# A nanobody against transcription elongation factor GreA

The target is transcription elongation factor GreA from a member of the Planctomycetota, possibly one domain of it; residues in both chains are numbered sequentially as shown.

Target, GreA: MHDIMPISQTGYDKLKEELSELEKEAVRVRQRVAEAREQGDLKENGEYIYGRQQLGFIEGRLAEIRGKLNFSKVIDCRQVSCDRADFGTVVTLCNLDNQQTVVYHLLGPYDADVVDNGISIKSPVGEALFGLAPGEKVEVNVPRGLIQYKLLDVKTADFS

Starting binder, a nanobody: QVQLVESGGGLAKPGGSLRLSCVATGTFFAWYYKGWYRQAPGKDRELVAEINFVSKTVYADSVKGRFTISRDDAKNAVYLQMSDLKSEDTAVYYCNIRGSFRDTSTNRRDNYWGQGTRVTVSS

Backbone model:
Amino acid sequence: MHDIMPISQTGYDKLKEELSELEKEAVRVRQRVAEAREQGDLKENGEYIYGRQQLGFIEGRLAEIRGKLNFSKVIDCRQVSCDRADFGTVVTLCNLDNQQTVVYHLLGPYDADVVDNGISIKSPVGEALFGLAPGEKVEVNVPRGLIQYKLLDVKTADFS
Amino acid sequence: QVQLVESGGGLAKPGGSLRLSCVATGTFFAWYYKGWYRQAPGKDRELVAEINFVSKTVYADSVKGRFTISRDDAKNAVYLQMSDLKSEDTAVYYCNIRGSFRDTSTNRRDNYWGQGTRVTVSS
Repeated sequence: MHDIMPISQTGYDKLKEELSELEKEAVRVRQRVAEAREQGDLKENGEYIYGRQQLGFIEGRLAEIRGKLNFSKVIDCRQVSCDRADFGTVVTLCNLDNQQTVVYHLLGPYDADVVDNGISIKSPVGEALFGLAPGEKVEVNVPRGLIQYKLLDVKTADFS
Repeated sequence: QVQLVESGGGLAKPGGSLRLSCVATGTFFAWYYKGWYRQAPGKDRELVAEINFVSKTVYADSVKGRFTISRDDAKNAVYLQMSDLKSEDTAVYYCNIRGSFRDTSTNRRDNYWGQGTRVTVSS
């Protein structure tokens, strides 16, 4: 059983648009494969061989997107509680090694890319922050080594 | 709809142990907070233990070191292992699964409660 994960309305809409475009592309590619098949000698028909490969890739992408849509719950990020770091919140961190401030949007595994500073609640930093309140510290093990953060602030996002 | 079914309650002696189980039916939201609350007669319902999707836990001071919350996402289950039981642990224990957001269509937070399982510790 797949877990149901949160997704922003923006992320959900992007996935629906991508699904629609891929469905149209699948129709076009299926037509080309059918036409190439009618020419005979499928072993040496480059258009048929290429079309079959392309269709396989498209079908894989369709299944992936349909899965994400089916196993997600759309959340209006403007309505989330912001007393703790959670999906749909904007967090301000201090990197305690260099005193620099960074701001992240906490989003789901399917929509972390809808904003430039989005991170997934399933990422190492996202998991470490989840449930923390302002003033709390956390140490995160990333490929570069250990980073120590202090959570300075949690705000509600300004988009759905 | 999510429905929660508690089990494992009953009668125990002081110093004894019980293990409460809560199994969710229907959709189960991995990132939601899962927990146990209890209510003794004439008292308000209180948090006992809570666990989130990264297994970070919170315990009431009165149960720290004696109770352990755990989860099994494959079974849609959350557990409360109760050890060194005391008479003050006597209560109805409720399973809770909740989100931290208000659903815009209903203007309500996703917040699911079980029917409760009675724990009695008699001296």

Every structure described here is a computer model, and every verdict on binding comes from a predicted interface score, not from a measurement.

1. Suppose someone swapped in two edits on the starting nanobody, alanine 30 to phenylalanine and phenylalanine 101 to leucine. Would that be an upgrade for binding? In the starting design, our first incumbent, Ala30 sits in CDR1 and rests against the target's Asp3. Phe101, in CDR3, lies against the target's Lys73, Ile75 and Val80. Yes, a predicted upgrade, and a plain one. In the new model Phe30 reaches Met5, Pro6, Ile121 and Lys122 of the target, while Leu101 keeps Ile75 and Val80, gives up Lys73 and meets Phe87. Some backbone hydrogen bonds from binder residues 100 and 102 disappear, so the gain is not free. A likely reason is the larger nonpolar surface at position 30, though the two edits arrive together and neither can claim the credit. Both are carried forward in the new incumbent.

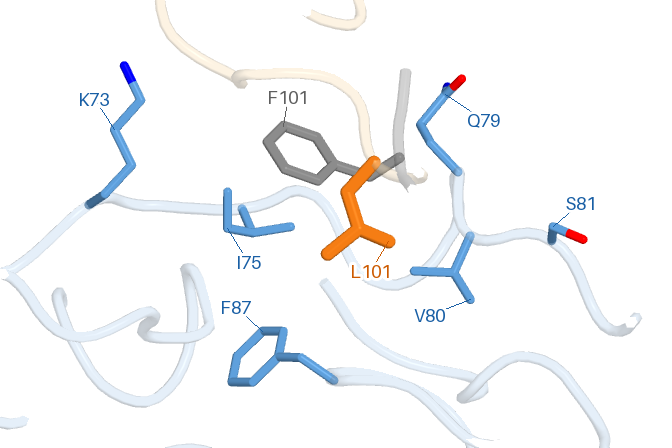
Close-up of the binder's phenylalanine 101 to leucine, with the old side chain gray, the new one orange and the target's residues, among them Lys73, Ile75, Val80 and Phe87, in blue. Each close-up shows one of several predicted models, with close polar atoms joined by dashes; only those that persist from model to model count as bonds in the text.

2. Is the valine 54 to isoleucine variant predicted to be the better binder here? Val54 is in CDR2, where it sits against the target's Glu127. The edit adds a single carbon and stays nonpolar. No, it is predicted to be far worse. The model no longer finds a dependable placement for the nanobody, so there are no new contacts to read. Perhaps there is little room for extra bulk at this spot, but the contacts alone do not explain so large a drop. The incumbent stays.

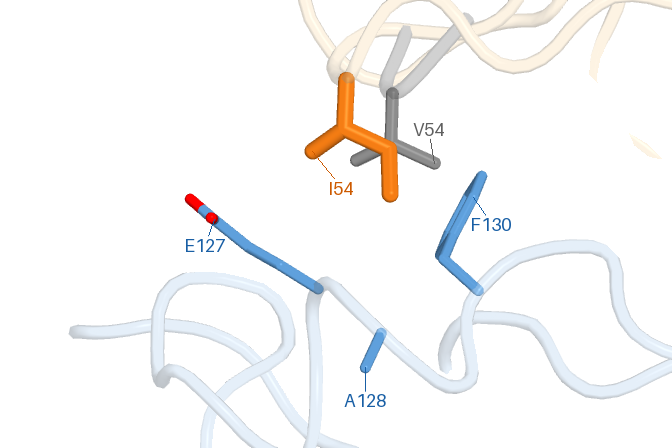
Close-up of the binder's valine 54 to isoleucine, with the target's Glu127, Ala128 and Phe130.

3. In the computational model, does pairing phenylalanine 29 to leucine with serine 105 to lysine tighten or loosen the complex with the target? Phe29, in CDR1, lies against the target's Ile4 and Lys73. Ser105, in CDR3, only grazes that same Lys73. The pair loosens the modelled complex, and severely: the binding arrangement becomes too uncertain to trust. One plausible reason is charge, since the edit at 105 brings a second lysine close to the target's Lys73, and like charges repel. The loss of the aromatic ring at 29 may matter as well, and this variant cannot separate the two. The incumbent is unchanged.

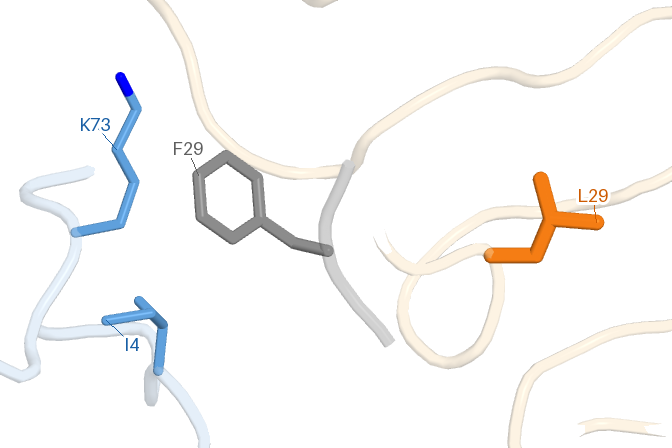
Close-up of the binder's phenylalanine 29 to leucine, laid onto the earlier design's pose, with the target's Ile4 and Lys73.

4. Take phenylalanine 53 to tyrosine by itself: does it weaken binding? Phe53 belongs to CDR2 and nestles against the target's Ile121 and Phe130, two nonpolar side chains. Tyrosine keeps the ring and adds a hydroxyl group. Yes, it is predicted to weaken binding a great deal, and the model offers no reliable pose from which to read new contacts. The likely trouble is that a polar hydroxyl is poorly suited to such greasy surroundings. This edit is dropped.

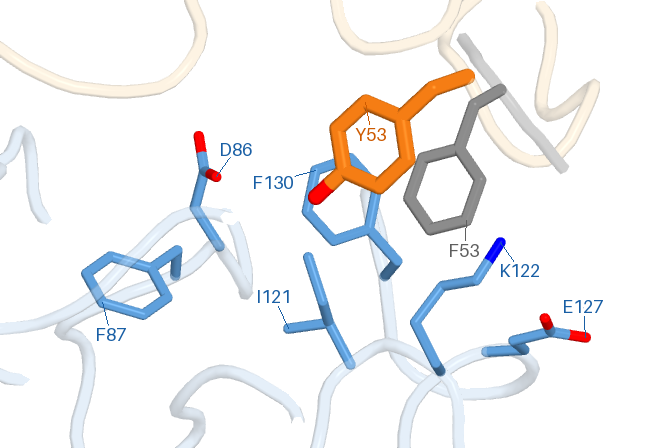
Close-up of the binder's phenylalanine 53 to tyrosine, laid onto the earlier design's pose, with target residues including Ile121, Glu127 and Phe130.

5. Suppose someone swapped in phenylalanine 53 to tyrosine again, now together with threonine 104 to serine. Would that be an upgrade for binding? Phe53 still touches the target's Ile121 and Phe130. Thr104, in CDR3, uses its side chain to hydrogen-bond to the backbone of the target's Val74, and it also lies against Val74, Ile75 and Asp76. No, a predicted downgrade, and a large one, again without a pose worth interpreting. The tyrosine edit fares just as badly alone, so it may be enough to account for this result. What serine does at 104 remains unknown. The incumbent holds.

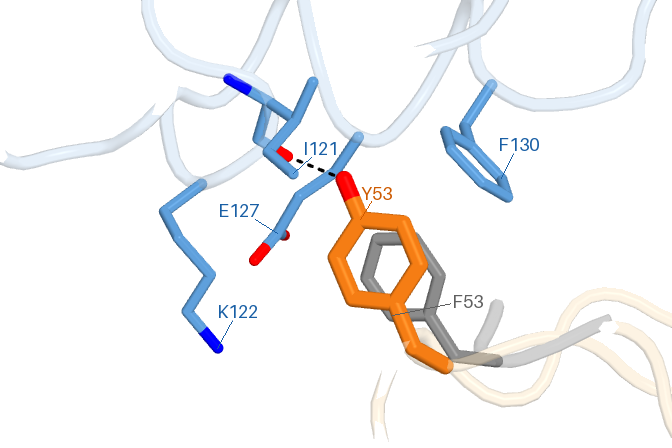
Close-up of the binder's phenylalanine 53 to tyrosine in the double variant, with the target's Ile121, Lys122, Glu127 and Phe130.

6. Is the variant with phenylalanine 30 to tyrosine and arginine 102 to tyrosine predicted to be the better binder here? Phe30 covers the target's Met5, Pro6, Ile121 and Lys122. Arg102, in CDR3, pairs backbone to backbone with the target's Asp76, and its side chain lies along Gln79. No, it is predicted to be far worse, and the modelled placement falls apart. The hydroxyl that tyrosine brings to the mostly nonpolar patch around position 30 may be a poor fit, but the loss of arginine at 102 could equally be responsible. Neither edit is kept.

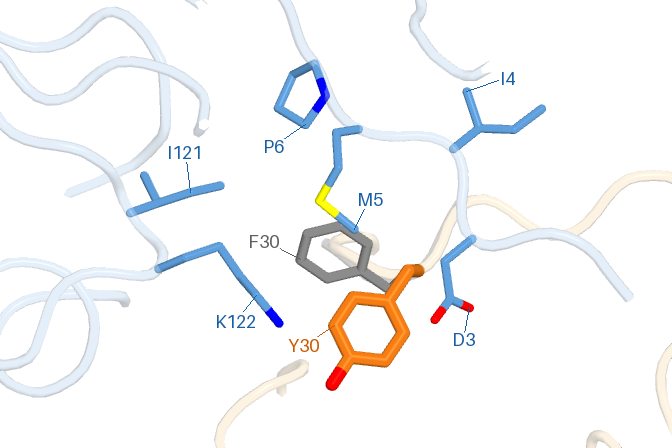
Close-up of the binder's phenylalanine 30 to tyrosine, with target residues including Met5, Pro6, Ile121 and Lys122.

7. In the computational model, does phenylalanine 30 to isoleucine tighten or loosen the complex with the target? This time position 30 changes alone. The old side chain is the same phenylalanine, set against the target's Met5, Pro6, Ile121 and Lys122, and the new one is nonpolar too, but smaller and without a ring. It loosens the modelled complex drastically, leaving no trustworthy pose. Being greasy is apparently not sufficient here; the breadth of an aromatic ring probably matters. Phe30 stays in the incumbent.

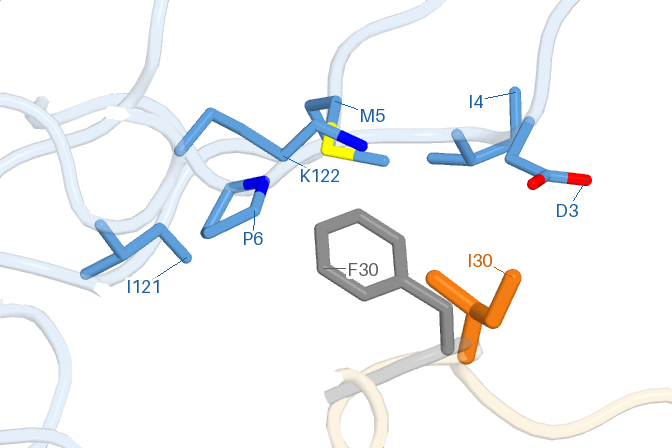
Close-up of the binder's phenylalanine 30 to isoleucine, with target residues including Met5, Pro6, Ile121 and Lys122.

8. Now tryptophan 31 to isoleucine and lysine 56 to phenylalanine, made together: do they weaken binding? Trp31, in CDR1, spreads over the target's Met5, Pro6, Lys73 and Ile75. Lys56, in CDR2, forms a salt bridge with the target's Glu136 and touches Gly131 and Leu132, although it also sits near the like-charged Arg84. Yes, they are predicted to weaken it heavily, and no settled interface survives in the model. Phenylalanine carries no charge, so it cannot replace the salt bridge, which is one likely cause. The shrinking of Trp31 is another candidate, and the variant does not tell them apart. The incumbent remains as it was.

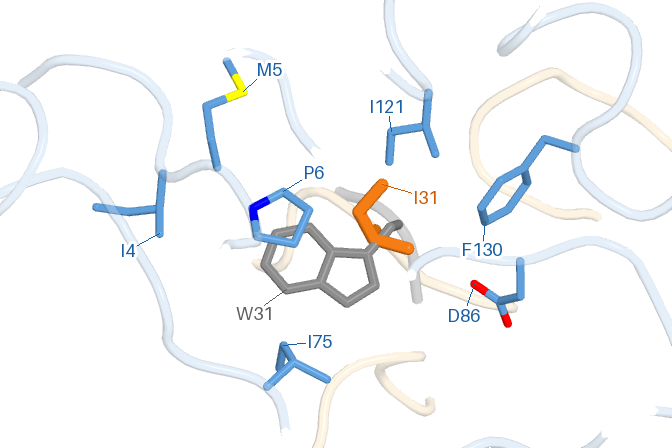
Close-up of the binder's tryptophan 31 to isoleucine, laid onto the earlier design's pose, with target residues including Met5, Pro6 and Ile75.

9. Suppose someone swapped in valine 58 to leucine. Would that be an upgrade for binding? Val58 lies in CDR2 at the rim of the interface, where it makes only slight contact with the target's Arg84. Yes, a predicted upgrade, plain in size. Leu58 itself touches Arg84 no more than valine did. The changes appear elsewhere: Arg102 now pairs backbone to backbone with the target's Gln79 and hydrogen-bonds to Thr156, while Leu101 gives up Ile75 and Phe87. The local contacts do not explain the gain; the new bonds at Arg102 may contribute. Leu58 joins Phe30 and Leu101 in the new incumbent.

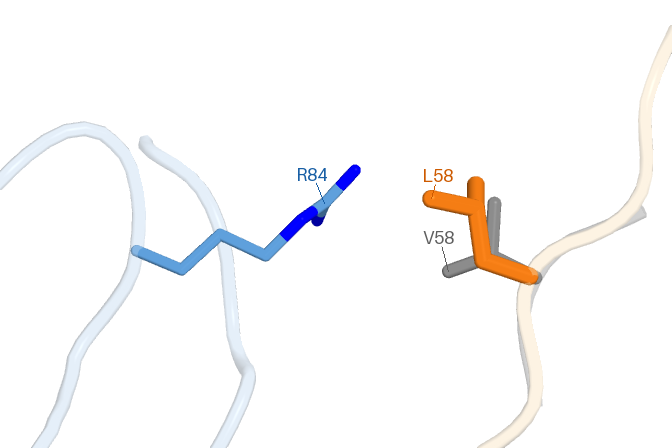
Close-up of the binder's valine 58 to leucine, with the target's Arg84.

10. Is the variant carrying phenylalanine 29 to isoleucine and arginine 102 to asparagine predicted to be the better binder here? Phe29 rests on the target's Ile4 and Lys73. Arg102 is now very busy: its side chain hydrogen-bonds to the backbone of the target's Arg78 and Val80 and to Thr156, its backbone pairs with Gln79, and it packs against Gln79 and Val80. No, it is predicted to be far worse, with no dependable pose. Asparagine is shorter and uncharged, so it probably cannot span the same set of partners. Since Phe29 changes too, the blame stays shared. Both edits are set aside.

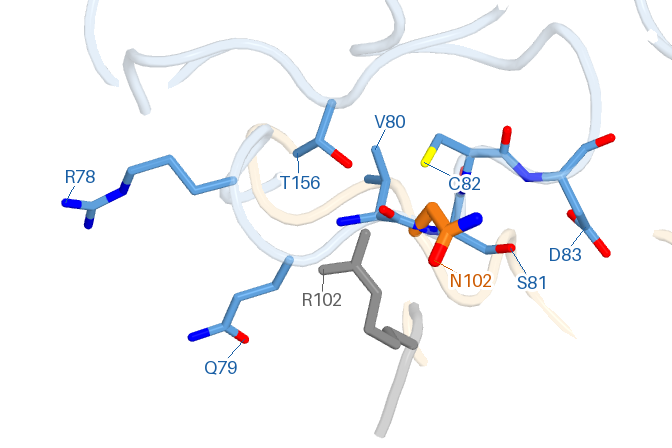
Close-up of the binder's arginine 102 to asparagine, laid onto the earlier design's pose, with target residues including Arg78, Gln79, Val80 and Thr156.

11. In the computational model, does serine 100 to phenylalanine tighten or loosen the complex with the target? Ser100, in CDR3, pairs through its backbone with the target's Ser81 and also hydrogen-bonds to Asp86. It loosens the modelled complex by a wide margin, and the pose can no longer be trusted. Phenylalanine's side chain is bulky and cannot hydrogen-bond to Asp86 as serine does, which is a reasonable explanation for the loss. Ser100 is retained.

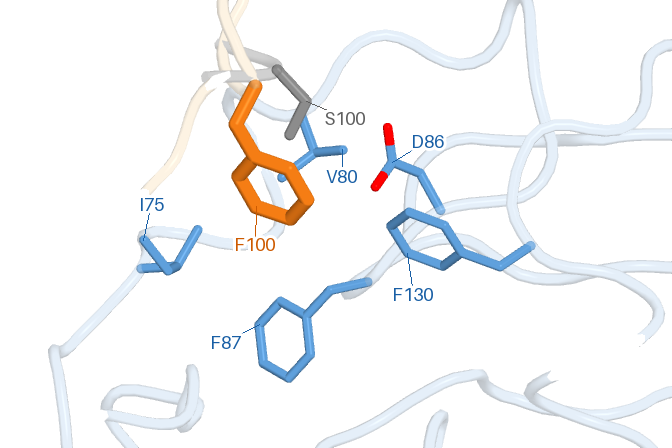
Close-up of the binder's serine 100 to phenylalanine, with target residues including Val80, Asp86 and Phe87.

12. What of arginine 109 to phenylalanine: does it weaken binding? Arg109 is part of CDR3 but has no lasting contact with the target. Yes, it is predicted to, plainly though not drastically. Phe109 finds no lasting contact either. What changes is at a distance, where Arg102 loses its backbone pairing with the target's Gln79 and its hydrogen bond to Thr156. Those losses fit the weaker prediction, but the contacts do not show why an edit at 109 should cause them. The incumbent stands.

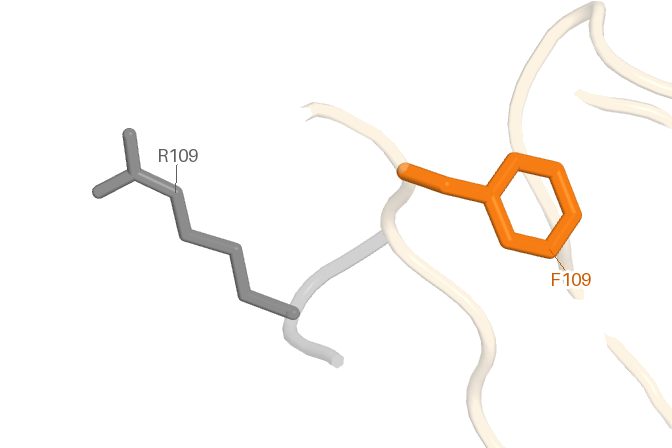
Close-up of the binder's arginine 109 to phenylalanine, the old binder laid onto the new pose, with no target residue close enough to be drawn.

13. Suppose someone swapped in leucine 58 to glycine along with serine 100 to phenylalanine. Would that be an upgrade for binding? Leu58 just brushes the target's Arg84, while Ser100 holds its backbone pairing with Ser81 and its hydrogen bond to Asp86. No, a predicted downgrade, and a large one, with the modelled interface lost. Phenylalanine at 100 does comparable damage alone, so it may suffice as the cause. The effect of glycine at 58 cannot be judged from this variant. Nothing is carried forward.

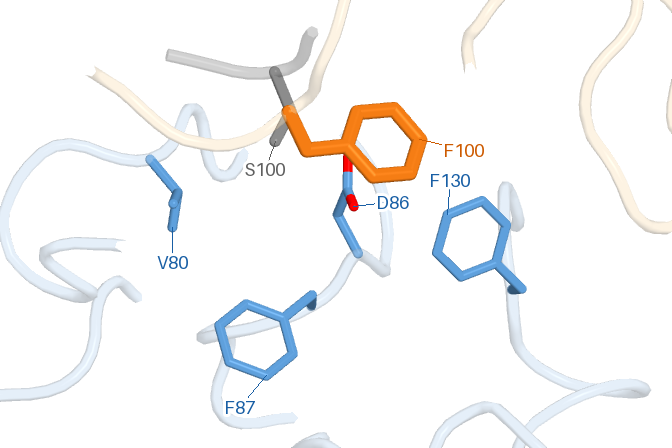
Close-up of the binder's serine 100 to phenylalanine in the double variant, laid onto the earlier design's pose, with the target's Val80, Asp86, Phe87 and Phe130.

14. Is the asparagine 52 to leucine variant predicted to be the better binder here? Asn52, in CDR2, packs against the target's Phe130. Leucine is similar in size but nonpolar, which might look like a natural partner for an aromatic ring. No, it is predicted to be far worse, and the model gives no firm placement. With size so similar, the lost polarity is the likelier suspect, though the one contact listed does not show what that polarity does. Asn52 remains.

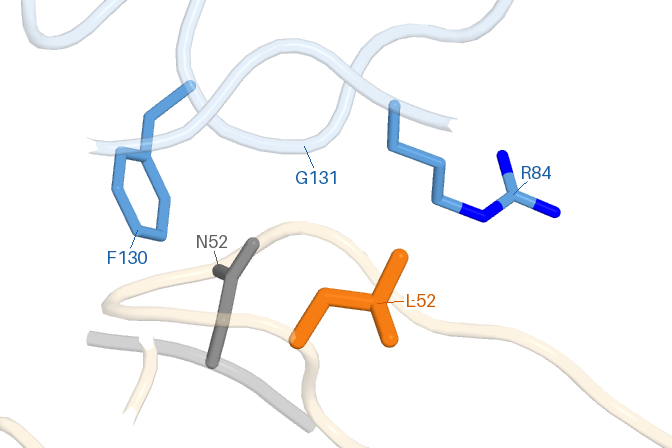
Close-up of the binder's asparagine 52 to leucine, laid onto the earlier design's pose, with the target's Arg84, Phe130 and Gly131.

15. In the computational model, do phenylalanine 53 to serine and serine 100 to aspartate tighten or loosen the complex with the target? Phe53 now lies against the target's Ile121, Glu127 and Phe130, and Ser100 still bonds with Ser81 and Asp86. They loosen the modelled complex severely, and no reliable contacts remain to describe. Aspartate at 100 would set a negative charge beside the target's own Asp86, a likely source of repulsion. Removing the large ring at 53 may hurt too, and the two effects cannot be divided. The incumbent is untouched.

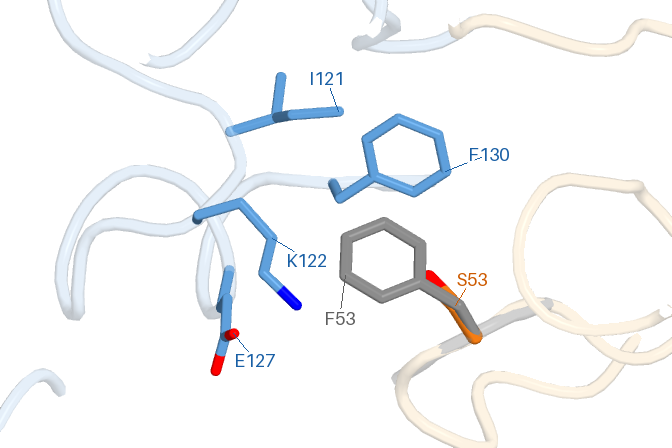
Close-up of the binder's phenylalanine 53 to serine, laid onto the earlier design's pose, with the target's Ile121, Lys122, Glu127 and Phe130.

16. Consider leucine 58 to phenylalanine: does it weaken binding? Leu58 makes only a glancing contact with the target's Arg84, so a larger side chain has something to gain. Yes, it is predicted to weaken binding, by a plain but not extreme amount. Phe58 does pack against Arg84, and Leu101 recovers Ile75 and Phe87. Yet Arg102 loses its backbone pairing with Gln79 and its bond to Thr156, keeping only a different hydrogen bond to Gln79. Those losses may outweigh the local gain. Leu58 is kept.

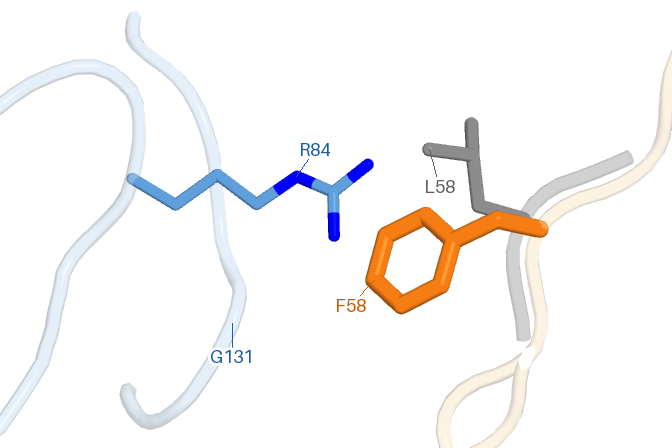
Close-up of the binder's leucine 58 to phenylalanine, with the target's Arg84 and Gly131.

17. Suppose someone swapped in tyrosine 33 to glutamine and leucine 58 to glutamine. Would that be an upgrade for binding? Tyr33, in CDR1, hydrogen-bonds to the target's Asp86 and packs against it, while Leu58 skims Arg84. No, a predicted downgrade, and a large one, with no pose the model can stand behind. Glutamine can hydrogen-bond, but it lacks tyrosine's ring, and that may be what is missed at 33. The edit at 58 could also contribute. The incumbent survives.

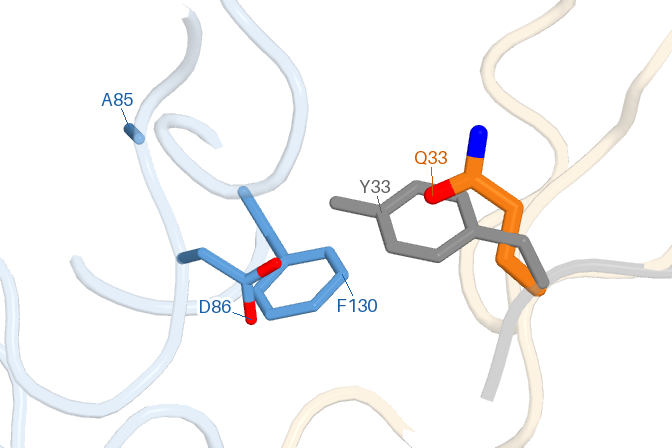
Close-up of the binder's tyrosine 33 to glutamine, laid onto the earlier design's pose, with the target's Ala85, Asp86 and Phe130.

The best design is therefore the incumbent from the ninth variant: the starting nanobody with Phe30, Leu101 and Leu58. It is predicted to bind far better than the starting design.

Final binder: QVQLVESGGGLAKPGGSLRLSCVATGTFFFWYYKGWYRQAPGKDRELVAEINFVSKTLYADSVKGRFTISRDDAKNAVYLQMSDLKSEDTAVYYCNIRGSLRDTSTNRRDNYWGQGTRVTVSS

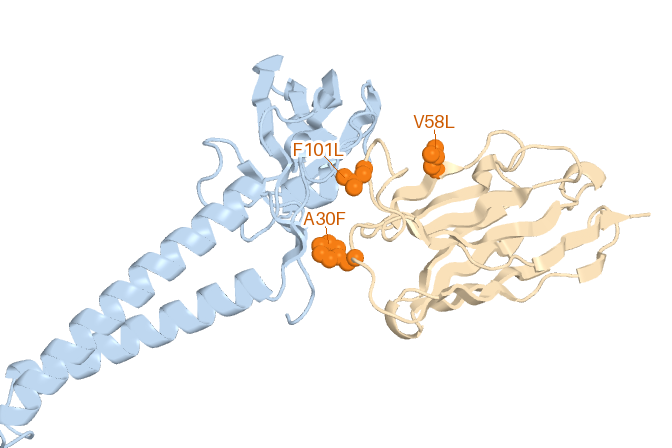
The whole final complex, with the target pale blue, the binder pale orange and the side chains that differ from the start shown as orange spheres.

So what does this face of GreA want from a binder? The predictions favor a broad aromatic surface from CDR1 and CDR2. Phenylalanine at 30 suits the patch formed by Met5, Pro6, Ile121 and Lys122, and isoleucine does not replace it. Phenylalanine at 53 suits Ile121 and Phe130, where even an added hydroxyl is costly. Phe29, Trp31 and Tyr33 look worth keeping, but each was changed only alongside another edit, so the case for them is softer. Val54 and Asn52 are best left alone: one tolerates no extra carbon, and the other does not accept a nonpolar substitute.

In CDR3, the predictions favor a small side chain that can hydrogen-bond at 100, beside Ser81 and Asp86; phenylalanine fails there, and aspartate is a doubtful choice. A long, positively charged arginine at 102 appears valuable for reaching Arg78, Gln79, Val80 and Thr156, and a lysine at 56 for pairing with Glu136, though neither was tested alone. Leucine at 101 belongs to the best design without its own share being known. At 58, leucine is favored over both valine and phenylalanine, for reasons the contacts leave open. Above all, avoid polar groups on the greasy patches, avoid like charges near Asp86 or Lys73, and do not assume that a residue without contacts, such as Arg109, is free to change.